Biochemist: The target is a bacterial DUF6630 domain-containing protein: MSEKALIPLIFEEDQDLLNNPEILDKYSDLVDYGFATKRFLYLDHRGEENQEIVNYILDYEFAHNLELASEEELEELGEFAYEYVPEKIKEVNKLISPKGYGLFYYPTGGDFCALFISNLEHKSKLLEVEIVDDEWTPIQERYIQYFE

The starting nanobody is: EVQLVESGGGLVQAGGSLRLFCAASGFTVKFVTMAWLRQAPGKRREWVADIDFRGVTNYADSVKDRFTISRDNAKNTVSLQMNSLKPEDTAIYFCARRVSSIFGNIPPLDPESYYWGQGTQVTVSS

Structure prediction before any mutation:
Amino acid sequence: MSEKALIPLIFEEDQDLLNNPEILDKYSDLVDYGFATKRFLYLDHRGEENQEIVNYILDYEFAHNLELASEEELEELGEFAYEYVPEKIKEVNKLISPKGYGLFYYPTGGDFCALFISNLEHKSKLLEVEIVDDEWTPIQERYIQYFE
Amino acid sequence: EVQLVESGGGLVQAGGSLRLFCAASGFTVKFVTMAWLRQAPGKRREWVADIDFRGVTNYADSVKDRFTISRDNAKNTVSLQMNSLKPEDTAIYFCARRVSSIFGNIPPLDPESYYWGQGTQVTVSS
């Protein structure tokens, strides 16, 4: 599946991009676009420094006029201790999946995470997508992933 | 095909300089931690320097202030500038990519921590 075919699955509410996918031609890849536009959350593999995941959820709610979690739930999420990013992703998905949304991992093949929220109706198609074709990247880390 | 190819090694007199090059194919060097390792005769392989995806560099104490690692993202290459060379710098030098996982960092000196190339010989004569 080409990177442009991912647009309606990842950025379905991004009207500018949906109407003019040539915007992506200005970027090296979808990850560069996602980070530059703040549609992807960047994290070091070791995790957050300053509540980046909670802040990303709040920013996503504001940008999409949604409520994915209560203030109390987000406070508890912010205090959740973890060793690895997938543990935190699982906790996020417990909170937002009842609203029909999920936090996904977009593989970079590198030392950092790219995370995005998307509608769970796209989950099965998203999980089939192999992004990284680098044989030195572990096989499960070549695909878009959803931890639950 | 993923590949790392080192070049630039050779024979040099003590006090001299060399620049090593590493050409990577099949992956993007700017996304990973790239490293130089070396193995002297009769010694274990040791870490020399690395550069992470942010461009942050680290050096072994034995080479600090003499060696400089750099990365050219446009050419997908990594290089090691080696100045003030000493006979004890004599070794096979390997370009390496550190193994990454979403489940955490792998220690730099663990044998499972890297994929590396064939190496290039540096010989420093007194």

Structural biologist: All structures and effects on binding here are computed predictions, with nothing measured in an assay.

Biochemist: What happens with T33N+I102N in the binder?

Structural biologist: The modelled interface deteriorates sharply. In the starting design, T33 in CDR1 hydrogen-bonds to target D111, while I102 in CDR3 rests against target P86, Y105, C113, E141 and F147. With both replacements, the binder cannot be placed reliably. Polar asparagine probably suits that largely hydrophobic patch poorly, though either change could be responsible.

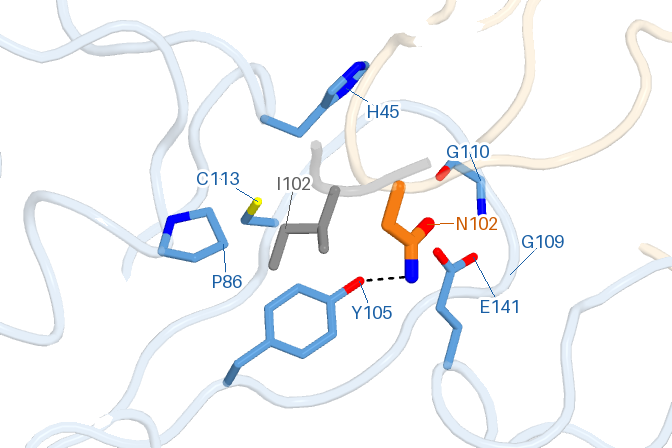
Binder I102N is shown near target P86, Y105 and C113, with the old side chain gray, the new one orange and target residues blue. Throughout, dashed lines are the polar contacts of just the one model drawn; a bond that most other predictions lack is treated as absent in the text.

Biochemist: What about R97E+Y115G, both in CDR3?

Structural biologist: Here too the modelled interface deteriorates greatly. Binder R97 forms a salt bridge with target D134, lies against W136 and hydrogen-bonds to T137. Binder Y115 also contacts that tryptophan and bonds to its backbone. The candidate has no dependable pose, plausibly because glutamate repels the aspartate and glycine leaves no ring for packing.

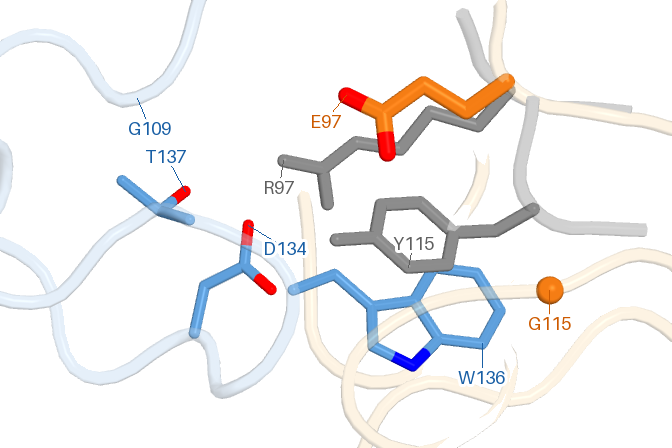
Binder R97E+Y115G is laid onto the earlier pose, beside target D134, W136 and T137.

Biochemist: How does F31V+G104P fare?

Structural biologist: It makes the modelled interface deteriorate. Binder F31 in CDR1 touches target F112 and shares a backbone hydrogen bond with target D111, whereas G104 in CDR3 only grazes target Y84. The new arrangement is uncertain. Valine may lack the ring's reach, or proline may constrain the loop.

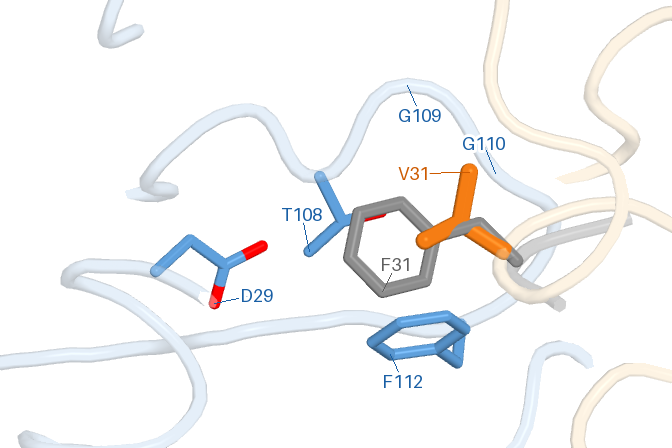
Binder F31V appears with target D29, T108 and F112.

Biochemist: And F103Y by itself?

Structural biologist: The modelled interface is essentially unchanged. Either ring at this CDR3 position sits against target P86, so the hydroxyl seems tolerated. Binder K30 gains a salt bridge to target D32 without evident benefit, and the starting sequence remains the working design.

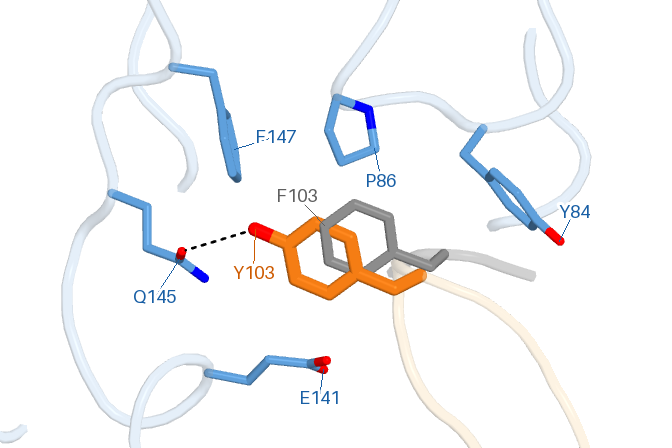
Binder F103Y is drawn among target Y84, P86 and F147.

Biochemist: What does F53T+R97K do?

Structural biologist: The modelled interface deteriorates severely. F53 in CDR2 ordinarily leans on target Y42, D111 and F112, and binder R97 engages target D134, W136 and T137. No convincing placement emerges for this candidate. Threonine offers less packing surface, and lysine keeps the charge without arginine's flat, hydrogen-bonding guanidinium group; either loss could matter.

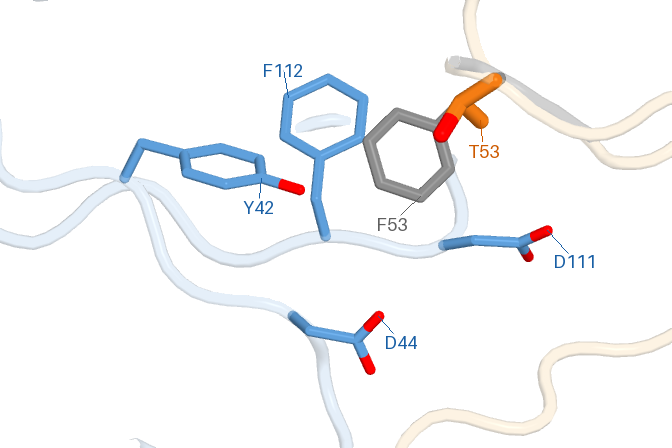
Binder F53T is superimposed on the earlier pose, near target Y42, D111 and F112.

Biochemist: Suppose the replacements are F31Y+V99K?

Structural biologist: Then the modelled interface improves, and this becomes the working design. Binder Y31 keeps the contact with target F112, adds packing against target D29 and V31, and hydrogen-bonds to that aspartate. Binder position 99, in CDR3, has no consistent partner before or after.

Elsewhere, binder F27 meets target D134 and binder K30 bonds to target S28, while binder positions 31, 33, 53 and 100 give up contacts with target D111. A ring with a polar tip seems well suited to this mixed surface, but the lysine's contribution cannot be separated out.

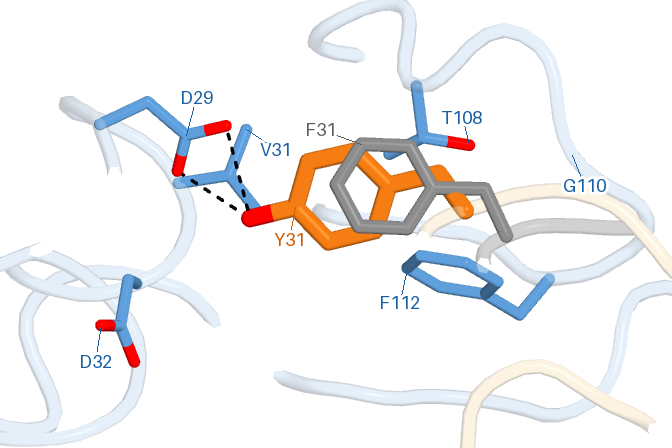
Binder F31Y is shown beside target D29, V31 and F112.

Biochemist: On that background, what comes of R97Y+F103Q?

Structural biologist: A large deterioration of the modelled interface. In the working design, binder R97 pairs with target D134, and binder F103 rests on target P86 and F147. The candidate yields no trustworthy pose. Losing the positive charge, or putting a polar amide against hydrophobic residues, could explain that.

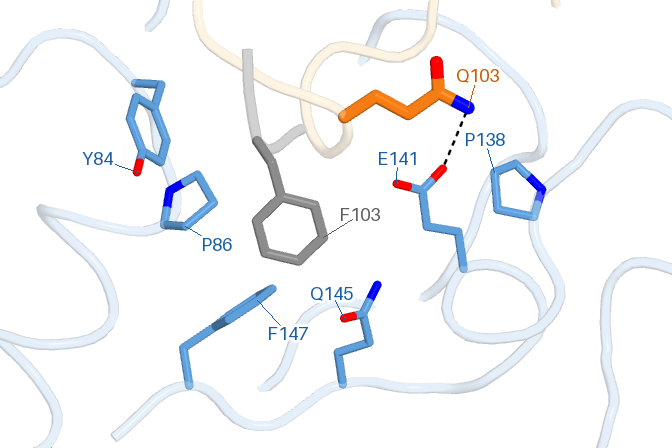
Binder F103Q appears near target P86, E141 and F147.

Biochemist: What about F103L?

Structural biologist: The modelled interface holds about level, so the replacement is not kept. Leucine gives up the ring's packing against target P86 and F147 and merely brushes target H45 and Y84. Together with the tyrosine result, this suggests some latitude at binder position 103.

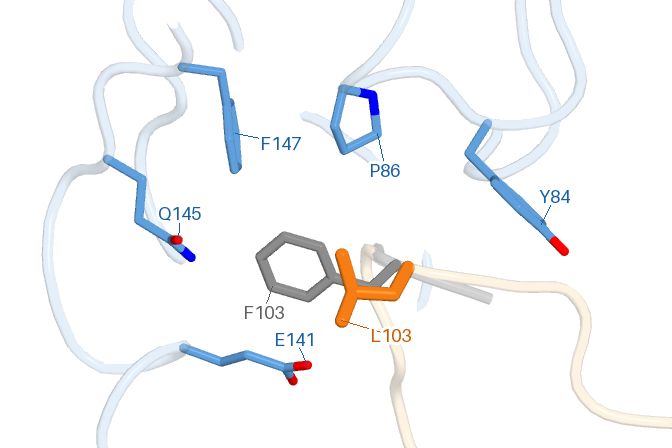
Binder F103L is drawn with target Y84, P86 and F147.

Biochemist: How does the CDR1 pair F27R+Y31T compare?

Structural biologist: With those, the modelled interface deteriorates substantially. Binder position 27 trades packing against target D134 for a hydrogen bond to the backbone of target D133. Binder T31 still touches target F112 and bonds to the target's T108 backbone, but no longer reaches target D29 or V31. Framework V2 also loses its contacts with target D134 and E135. The new hydrogen bonds apparently cannot make up for the lost interactions.

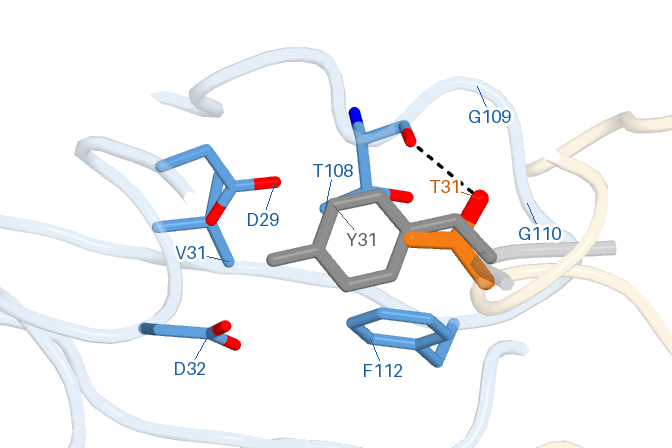
Binder Y31T is shown among target D29, V31, T108 and F112.

Biochemist: What happens with R97S alone?

Structural biologist: The modelled interface deteriorates steeply. Arginine's contacts with target D134, W136 and T137 give way to an uncertain pose. This single replacement isolates the importance of binder position 97, where serine is uncharged and probably too short to span those partners.

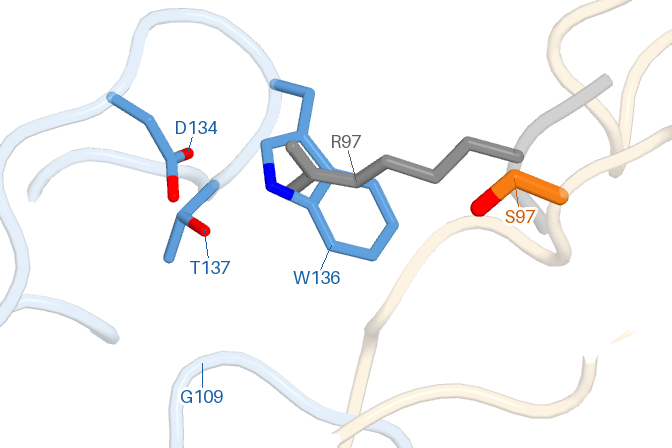
Binder R97S appears beside target D134, W136 and T137.

Biochemist: And R97N?

Structural biologist: Again the modelled interface deteriorates greatly, with no reliable placement. Asparagine can form hydrogen bonds, but cannot reproduce arginine's salt bridge to target D134 and offers less surface to target W136. Polarity alone seems insufficient.

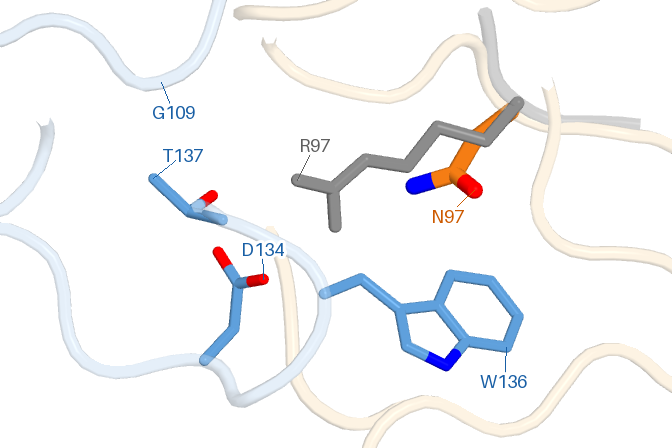
Binder R97N is overlaid on the earlier pose, with target D134, W136 and T137.

Biochemist: Where does Y31R+S100P land?

Structural biologist: Behind the working design, as the modelled interface deteriorates. Binder R31 makes a salt bridge with target D29 but lacks tyrosine's packing against target D29, V31 and F112. In CDR3, S100 bonds to the target's G109 backbone and touches target G110 and D111; proline instead contacts target G110 and T137. Binder K30 also loses its bond to target S28. An added charge pair seems not to offset these losses, though neither replacement can be singled out.

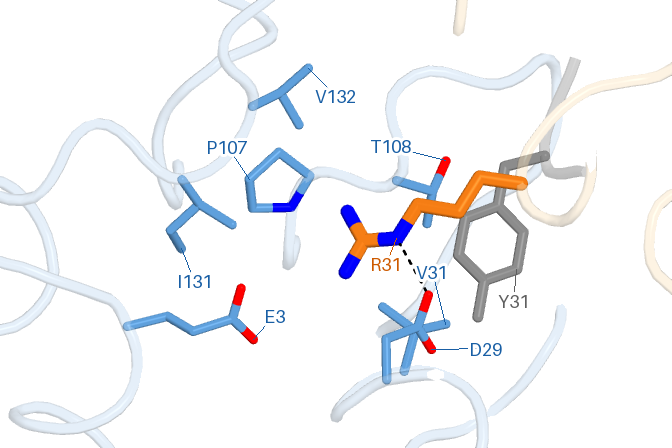
Binder Y31R is drawn near target D29, V31 and T108.

Biochemist: What does binder V29I do?

Structural biologist: The modelled interface improves, and V29I joins the working design. Neither valine nor isoleucine at this CDR1 position makes a lasting target contact, so direct contacts do not explain the gain. Neighboring binder K30 does acquire a salt bridge with target D29, perhaps because the larger side chain adjusts the loop.

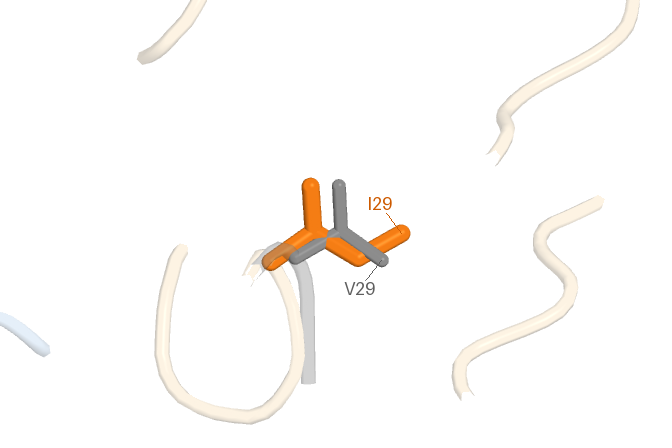
Binder V29I is shown with no target residue close enough to draw.

Biochemist: How about R97D+Y115S?

Structural biologist: That pair makes the modelled interface deteriorate severely. Both original binder residues lie against target W136, and without them no credible pose appears. Aspartate would bring a like charge toward target D134, while serine probably cannot replace tyrosine's packing or reach the tryptophan's backbone.

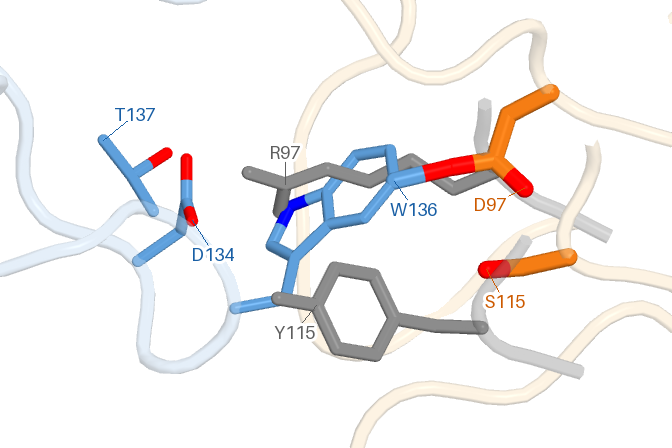
Binder R97D+Y115S appears with target D134, W136 and T137.

Biochemist: And S101L in CDR3?

Structural biologist: The modelled interface stays much the same, so serine remains. Leucine preserves the backbone hydrogen bond to target D111 and exchanges the side-chain bond for packing against target H45 and D111. Binder V32 gains a contact with target G109, while binder F103 loses one with target P86. These changes may roughly cancel.

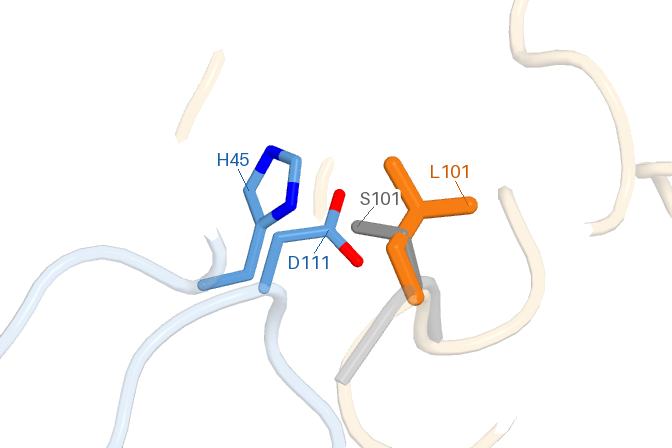
Binder S101L is shown next to target H45 and D111.

Biochemist: Which design is best overall?

Structural biologist: The one carrying V29I+F31Y+V99K: EVQLVESGGGLVQAGGSLRLFCAASGFTIKYVTMAWLRQAPGKRREWVADIDFRGVTNYADSVKDRFTISRDNAKNTVSLQMNSLKPEDTAIYFCARRKSSIFGNIPPLDPESYYWGQGTQVTVSS

Its modelled interface improves greatly on the starting one, although confidence in the predicted arrangement is only moderate.

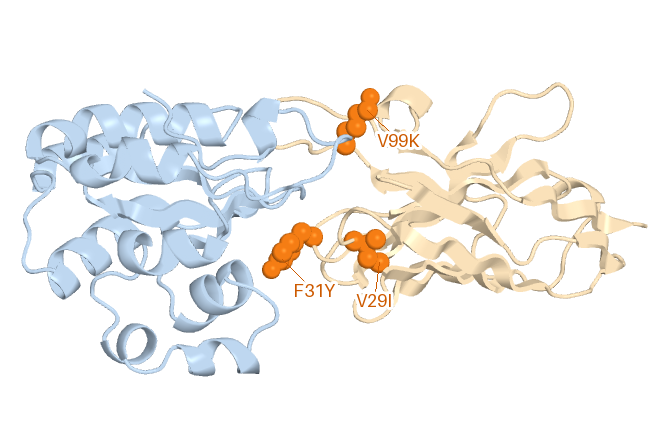
The whole final complex shows the target in pale blue and the binder in pale orange, with the side chains of V29I+F31Y+V99K as orange spheres.

Biochemist: What does this target want from a binder?

Structural biologist: Most clearly, the predictions favor arginine at binder position 97, combining charge, packing and hydrogen bonding at target D134, W136 and T137. Binder Y115 supports it at the same tryptophan. They also favor tyrosine at binder position 31, with a ring for target V31 and F112 and a hydrogen bond for target D29, plus isoleucine at binder position 29, which seems to act indirectly.

Aromatic binder residues F27 and F53 look worth keeping, as does hydrophobic I102, which in the final model lies against target H45, P86, D111, F112 and C113. The evidence for those three, and for binder Y31, K99 and Y115, comes only from paired replacements. Binder position 103 accepts tyrosine or leucine, and 101 accepts leucine, without a predicted gain.

The predictions argue against short or acidic side chains at binder position 97 and, less conclusively, against exchanging the binder's aromatic and hydrophobic contacts for small or polar residues, even when a new hydrogen bond or salt bridge appears.